Changes to a nanobody designed against mannose-6-phosphate isomerase

An arginine on a β-strand stood out at the binding site on this betaproteobacterial mannose-6-phosphate isomerase, a surface otherwise rich in valine, alanine and serine. The binder was a 124-residue nanobody. All structures and outcomes described here reflect how a predictive model saw the interface, and none was measured in a laboratory.

Target sequence: MNSVNLSAVLSSVSEPWQPATVARFNGNEVMVAKAMGSYAWHKHEDTDDFFLVLKGNITIEMRDRSVSLGAGEIFVVPRGVEHRPVATEEAHFILIEPPGTAKDGTTLV

Starting binder: QVQLVESGGGLVQAGGSLRLSCAASGRTSSLKTMGWFRRAPGKEREFVATIFLKSGGTFYTDSVKGRFTISRDHAKNTVSLQMNSLRPEDTAVYYCAAREPFYSFYFDDSYDYWGQGTRVTVSA

The predicted pose of the binder on its target:
Amino acid sequence: MNSVNLSAVLSSVSEPWQPATVARFNGNEVMVAKAMGSYAWHKHEDTDDFFLVLKGNITIEMRDRSVSLGAGEIFVVPRGVEHRPVATEEAHFILIEPPGTAKDGTTLV
Amino acid sequence: QVQLVESGGGLVQAGGSLRLSCAASGRTSSLKTMGWFRRAPGKEREFVATIFLKSGGTFYTDSVKGRFTISRDHAKNTVSLQMNSLRPEDTAVYYCAAREPFYSFYFDDSYDYWGQGTRVTVSA
């Protein structure tokens, strides 16, 4: 494959919080997903949690603060920090993480 | 515990058509993606086509666009590859693959389940 059109991939993903892997580099997966509603409170013990918003707005709730992200903005939740991403309308975002983090590296709290 | 079984391979002359099928059985409810890969003699396995099972969205490698169509039938556990305008360079063993619980498309090592393959030979 040559380039990947992220909008085309996202238009084919109907569910929020269901990432699709679009690239790999340096042992990491680059994924895109939709956000809608609240994800679960969680943390990643061994990895930081990267967010880059492509469209819409996502609020990253933490226990003592919240950060709101619009298109073109990034935020990194440090490992071990409990957080919950929230979107009141459909938003699109990029995650970057080592393989298996979404499946095996997430601790629900 | 998903088993994939391909069928529909065979010998066809250039310009002809074949339809491959892949039947999925077992615990299929969490499957998100099914696709086709192929391996020509002496070459590495390469991506051909994928379908996102819930939305029906499809993606193809450039060399097959406009000639191949991946589709899902009413059973939802069967994915087909309609191959038209076949060329000798399409000669390969074709493999069905599936992934859960997340989506993928062109990275073969992201797929969890594989069939044993079905041979397609396109003669000049």
């Amino acid at each position: 494959m040559n380039s990947v059109n992220l909008s085309a991939v996202l238009s084919s993903v109907s569910e929020p919080w269901q990432p699709a892997t679009v690239a790999r580099f340096n042992g990491n997966e680059v994924m895109v997903a939709k956000a809608m509603g609240s994800y679960a409170w969680h943390k990643h013990e061994d990895t930081d949690d990267f967010f880059l918003v492509l469209k819409g707005n996502i609020t990253i709730e933490m226990r003592d603060r919240s950060v709101s992200l619009g298109a073109g903005e990034i935020f990194v939740v440090p490992r071990g920090v409990e957080h919950r991403p929230v979107a009141t309308e459909e938003a699109h975002f990029i995650l970057i993480e080592p393989p298996g983090t979404a499946k095996d590296g997430t601790t629900l709290v | 515990q998903v088993q994939l079984v391909e069928s529909g391979g065979g010998l066809v002359q250039a310009g002809g058509s074949l339809r491959l099928s892949c039947a999925a059985s077992g615990r299929t409810s969490s499957l998100k993606t099914m696709g086709w890969f192929r391996r020509a003699p002496g070459k590495e396995r390469e991506f051909v086509a994928t379908i996102f099972l819930k939305s029906g969205g499809t993606f193809y490698t450039d060399s097959v666009k406009g000639r191949f169509t991946i589709s899902r039938d009413h059973a939802k556990n069967t994915v087909s590859l309609q191959m038209n305008s076949l060329r000798p360079e399409d000669t390969a063993v074709y493999y069905c693959a599936a992934r859960e619980p997340f989506y993928s498309f062109y990275f073969d090592d992201s797929y969890d389940y594989w069939g044993q393959g079905t041979r397609v030979t396109v003669s000049a």

Each trial altered the incumbent, the best design up to that point, and was compared with it. Numbering is sequential along each chain and follows no antibody scheme.

Trial 1. Owing to D109Q, the predicted complex weakened greatly. Asp109, in the binder's CDR3 loop, had formed a salt bridge with target Arg24, and the variant could not be placed reliably. Glutamine can hydrogen-bond but is neutral, so the lost charge pairing was the likely cause.

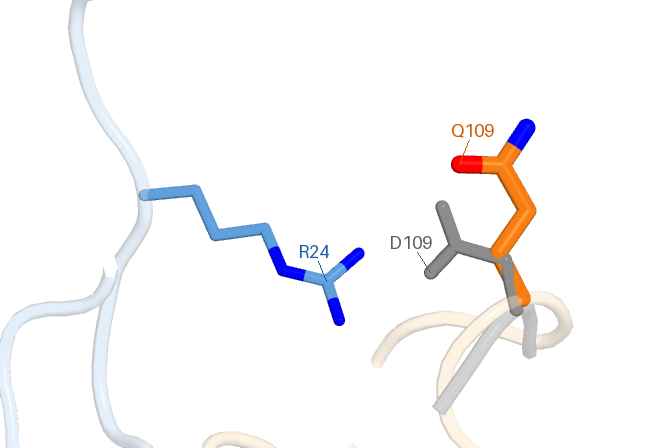
D109Q is laid onto the incumbent's pose near target Arg24, with the old side chain gray, the new one orange and the target blue. The close-ups each come from a single predicted structure, whose polar contacts are dashed; some don't hold up in repeat predictions, and the text doesn't count them.

Trial 2. The Y103P variant's affinity was estimated to be lower than the incumbent's. Tyr103 of CDR3 had rested against target Val13, Glu15 and Ala20, hydrogen-bonded to Glu15, and paired its backbone with Pro19 and Thr21. No dependable pose emerged, plausibly because proline lacks both the phenol ring and a backbone NH.

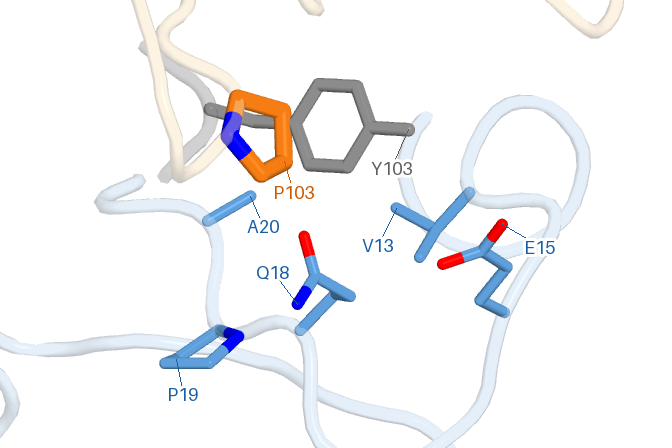
Y103P is shown with target Val13, Glu15, Gln18, Pro19 and Ala20.

Trial 3. Given F52W, the model expected much diminished binding. Phe52 of CDR2 had covered target Val9, Ser12 and Val13, at the end of a helix. The variant's placement was uncertain, suggesting that the larger indole did not fit there.

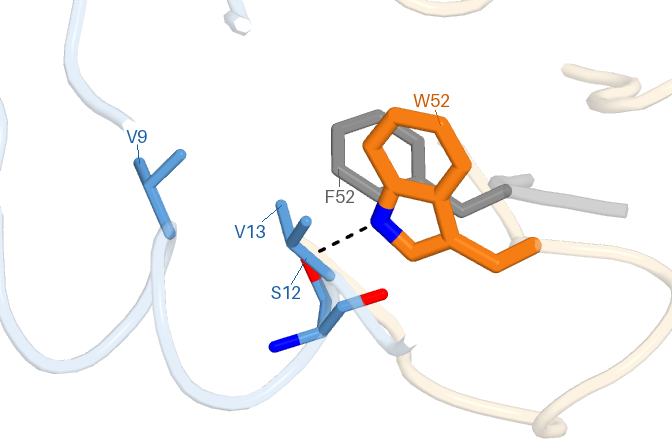
F52W is shown with target Val9, Ser12 and Val13.

Trial 4. The variant with K32D, F59Y and F102R was predicted to bind far worse, and had no reliable pose. Lys32 of CDR1 had paired with target Glu15 and hydrogen-bonded to Gln18. Phe59 of CDR2 had lain on target Ala8, Val9 and Ser12, and Phe102 of CDR3 on target Pro19, Ala102 and Lys103. The new aspartate may have repelled Glu15, but no single change could be blamed.

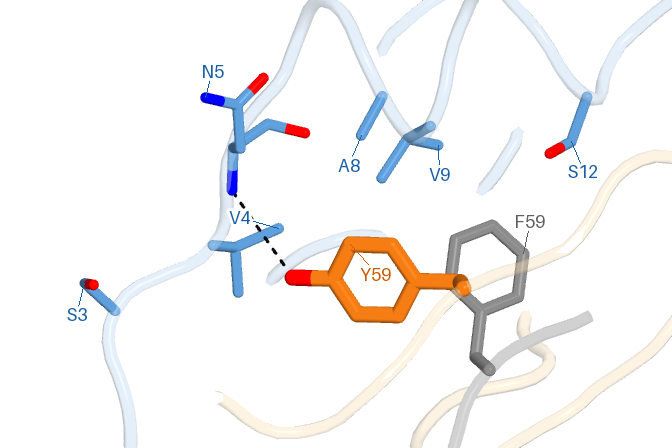
F59Y is shown with target residues including Ala8, Val9 and Ser12.

Trial 5. In a word, the forecast for K32G, K54H and F105Y was worse, and by a wide margin. Lys54 of CDR2 had leaned on target Glu15, and Phe105 of CDR3 on target Val4 and Val9. Losing the Lys32 salt bridge or bringing a hydroxyl among valines could have hurt, but the pose was too uncertain to tell.

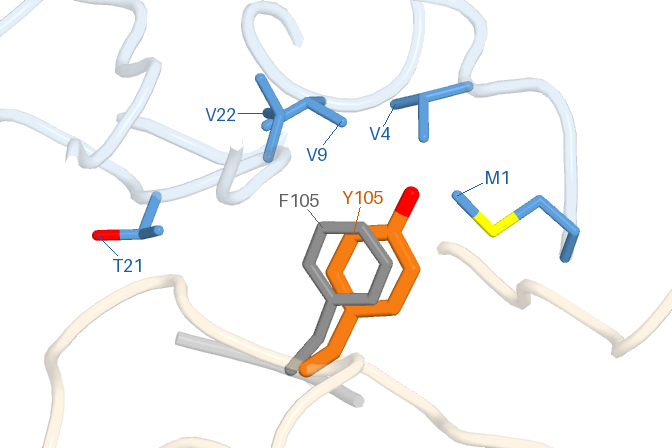
F105Y is shown with target Met1, Val4, Val9, Thr21 and Val22.

Trial 6. S55G, F105P and Y106L on the binder sent predicted binding sharply down, leaving no trustworthy pose. Ser55 of CDR2 had hydrogen-bonded to the backbone of target Ser12, while Phe105 and Tyr106 of CDR3 had both contacted target Val4. Glycine removed a hydroxyl, and proline replaced an aromatic ring and may have distorted the loop, but the three effects were not separated.

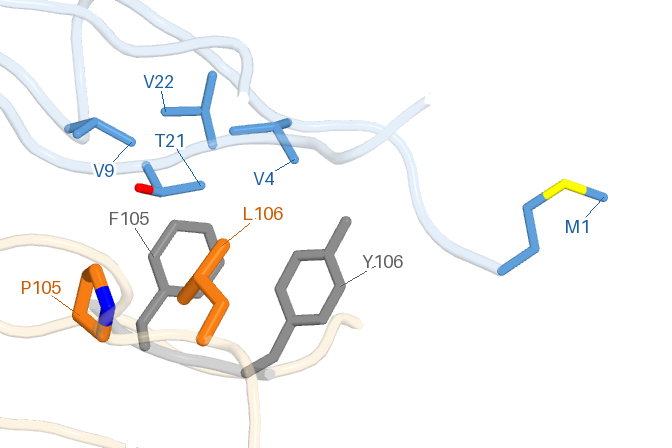
Y106L and F105P are shown with target Met1, Val4, Val9, Thr21 and Val22.

Trial 7. Owing to S110E, the modelled complex strengthened, and this variant replaced the starting design as incumbent. Ser110 of CDR3 had only grazed target Arg24, whereas the longer glutamate formed a salt bridge with it and a hydrogen bond to Thr21. These gains apparently outweighed the nearby negative charge of target Glu29. Binder Lys54 also shifted from target Glu15 to Ser14, binder Lys32 lost its bond to Gln18, and binder Pro101 left target Lys103.

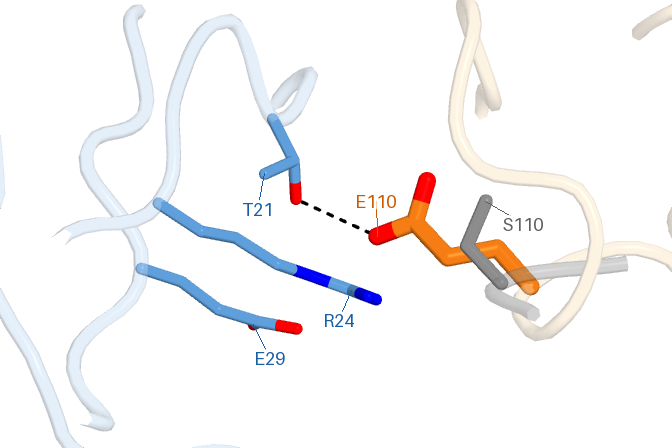
S110E is shown with target Thr21, Arg24 and Glu29.

Trial 8. The F59W variant's affinity was estimated to be far below the incumbent's. Binder Phe59 had sat against Ala8, Val9 and Ser12 of the target helix, and the variant found no convincing position. Tryptophan was probably too bulky to reproduce that fit.

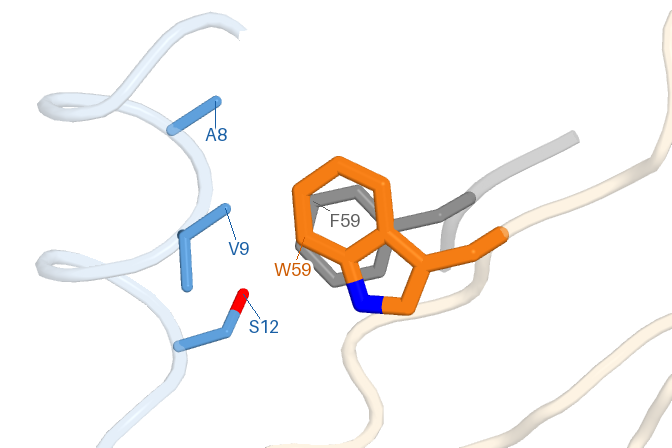
F59W is shown with target Ala8, Val9 and Ser12.

Trial 9. Given K32N, G57M and P101E, the model expected severely diminished binding and offered no firm pose. Asparagine could not preserve the salt bridge from binder Lys32 to target Glu15. Gly57 of CDR2 and Pro101 of CDR3 had merely brushed target Ser12 and Gln18, respectively, but both residue types shape loops, so any of the changes might have contributed.

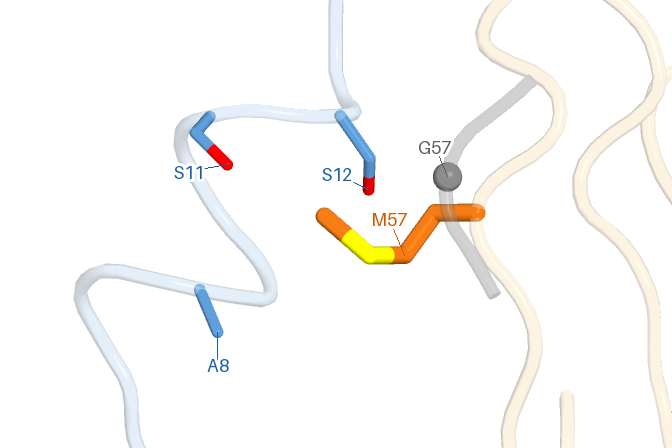
G57M is shown with target Ala8, Ser11 and Ser12.

Trial 10. The Y103W variant was predicted to bind much worse. In the incumbent, binder Tyr103 contacted target Val13, Glu15 and Gln18 and hydrogen-bonded to Glu15. With tryptophan the binder could not be positioned with confidence. Together with the proline result, this suggested a need for tyrosine's particular shape and polarity.

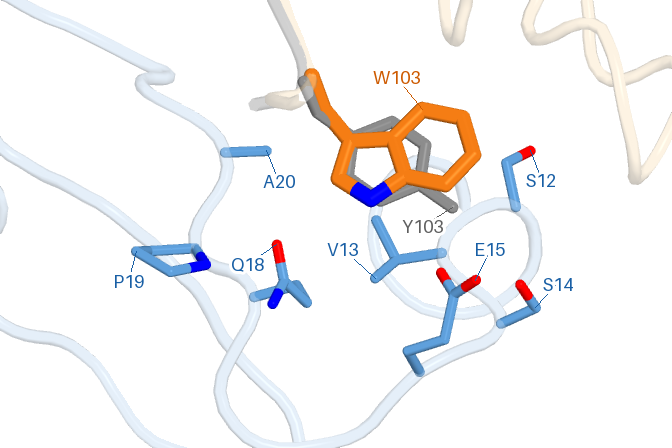
Y103W is shown with target residues including Val13, Glu15, Gln18 and Ala20.

Trial 11. Summed up briefly, the prediction for D109Q, now made alongside Glu110, was far worse. Binder Asp109 had still been paired with target Arg24, and the pose again became unreliable. The neighbouring glutamate apparently could not stand in for it.

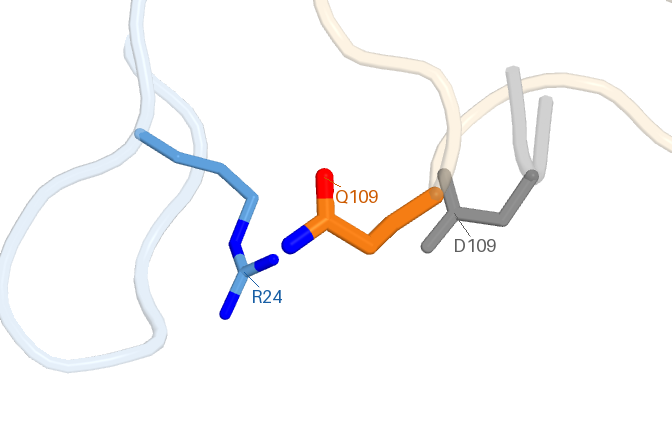
D109Q is shown with target Arg24.

Trial 12. Y106L on the binder moved predicted binding up, and the change was carried forward. Tyr106 had packed against target Val4 and Val22 and hydrogen-bonded to the Val22 backbone, whereas leucine only skimmed both residues. An aliphatic side chain suits valines, but these reduced contacts did not explain the gain. The result suggested that Y106L had not driven the loss in trial 6, although the background differed.

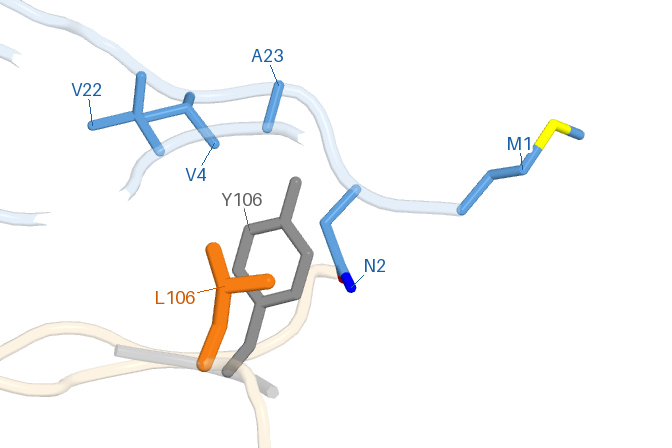
Y106L is shown with target Met1, Asn2, Val4, Val22 and Ala23.

Trial 13. Owing to K54E, R99G and F102G together, the computed complex strengthened, and all three entered the incumbent. Binder Lys54 had by then been touching target Ser14 and forming a salt bridge with Glu15, whereas Glu54 hydrogen-bonded to Ser14. In CDR3, both before and after, position 99 had no lasting target contact and position 102 scarcely reached target Gln18. Binder Tyr103 switched its Glu15 hydrogen bond to that residue's backbone, Leu106 took over packing on target Val22 from binder Phe107, and Glu110 was no longer close to target Glu29. The glycines may have let the loop resettle, but no change could be credited alone.

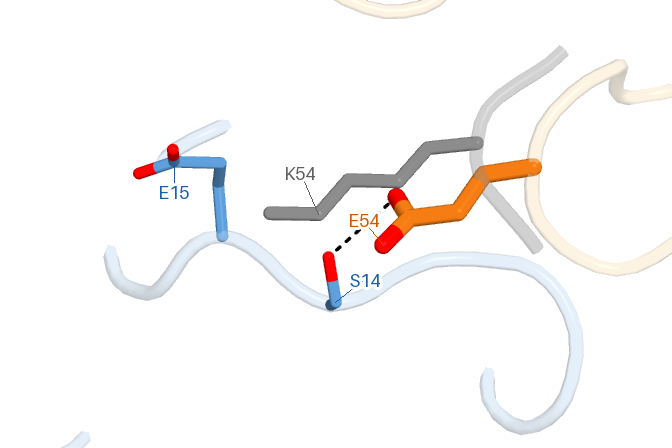
K54E is shown with target Ser14 and Glu15.

Trial 14. The F52Y variant's estimated affinity was much lower than the incumbent's. Tyrosine met target Ser12 and Val13 just as phenylalanine had, while binder Tyr103 lost contact with target Ala20 and binder Lys65 gained a hydrogen bond to target Ser3. These small shifts did not account for so large a drop. As tryptophan had also fared badly, the position may have had little tolerance for additions to a plain phenyl ring.

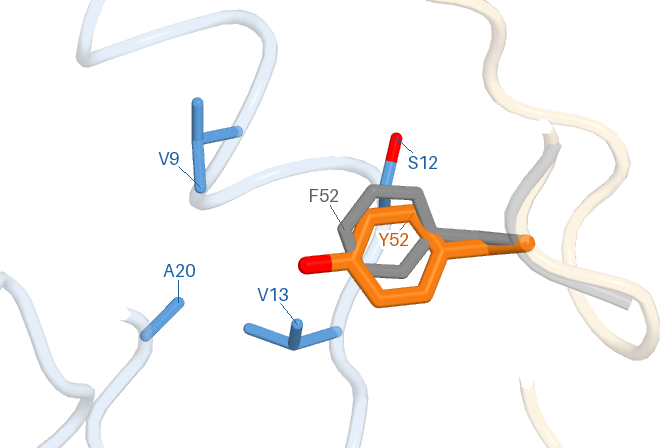
F52Y is shown with target Val9, Ser12, Val13 and Ala20.

Trial 15. Given G57T, F59W and F105L, the model expected greatly diminished binding. Binder Thr57 gained a hydrogen bond to target Ser12, but Trp59 kept only Val9 of its helix partners. Leu105 traded packing on target Val9 for glancing contact with Val4, Val9, Thr21 and Val22. Binder Phe52 lost target Val13, and hydrogen bonds around target Ser12 and Ser14 were rearranged. F59W, unfavourable alone in trial 8, probably contributed.

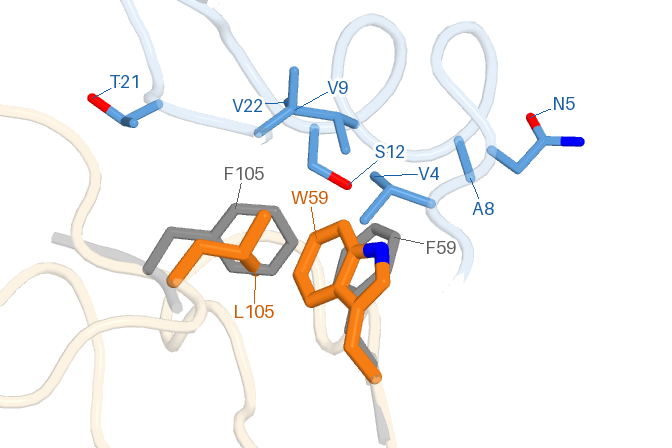
F59W and F105L are shown with target residues including Val4, Ala8, Val9, Ser12 and Val22.

Trial 16. The variant with E54D, G57R and F107Q was predicted to bind far worse, with no credible pose. Phe107 of CDR3 had lain across target Thr21, Ala23 and Arg24, a strand surface that polar glutamine would probably cover poorly. The shorter Asp54 might also have missed target Ser14, and Arg57 might have crowded target Ser12, so the cause remained open.

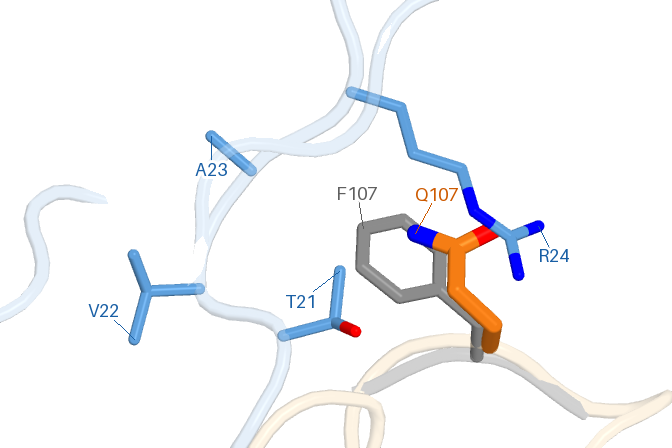
F107Q is laid onto the incumbent's pose beside target Thr21, Val22, Ala23 and Arg24.

The best design was that of trial 13, carrying K54E, R99G, F102G, Y106L and S110E. It was predicted to bind far better than the starting design, with moderate confidence in its interface.

Final binder: QVQLVESGGGLVQAGGSLRLSCAASGRTSSLKTMGWFRRAPGKEREFVATIFLESGGTFYTDSVKGRFTISRDHAKNTVSLQMNSLRPEDTAVYYCAAGEPGYSFLFDDEYDYWGQGTRVTVSA

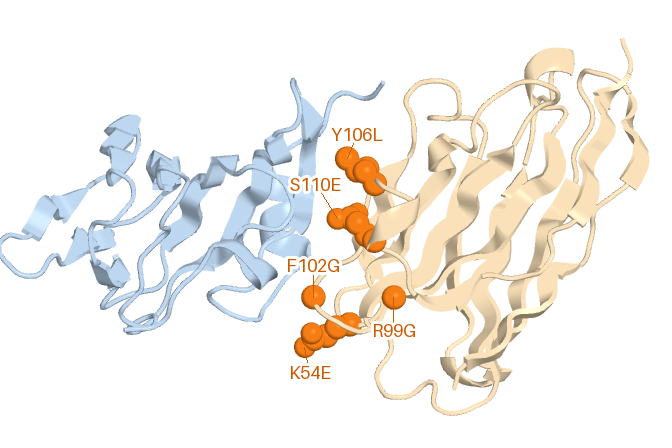
The final complex is shown with the target pale blue, the binder pale orange and the side chains that differ from the start as orange spheres.

Overall, the predictions favored acidic binder residues near target Arg24: Asp109 for the salt bridge, and Glu110, which in the final model hydrogen-bonded to target Thr21. They also favored Phe52 and Phe59 against the target helix, Tyr103 along the following loop, and Leu106 beside target Val22. Support was less direct for binder Glu54 and Ser55 as hydrogen-bond partners, Phe105 and Phe107 as nonpolar cover, and Lys32, Gly99 and Gly102, since these positions were changed only in groups. Framework Thr61 and Asp62, which hydrogen-bonded to target Asn2 and Ser3, went untested. The predictions argued against neutralizing position 109, putting tryptophan at 52, 59 or 103, adding a hydroxyl to Phe52, or placing proline at 103.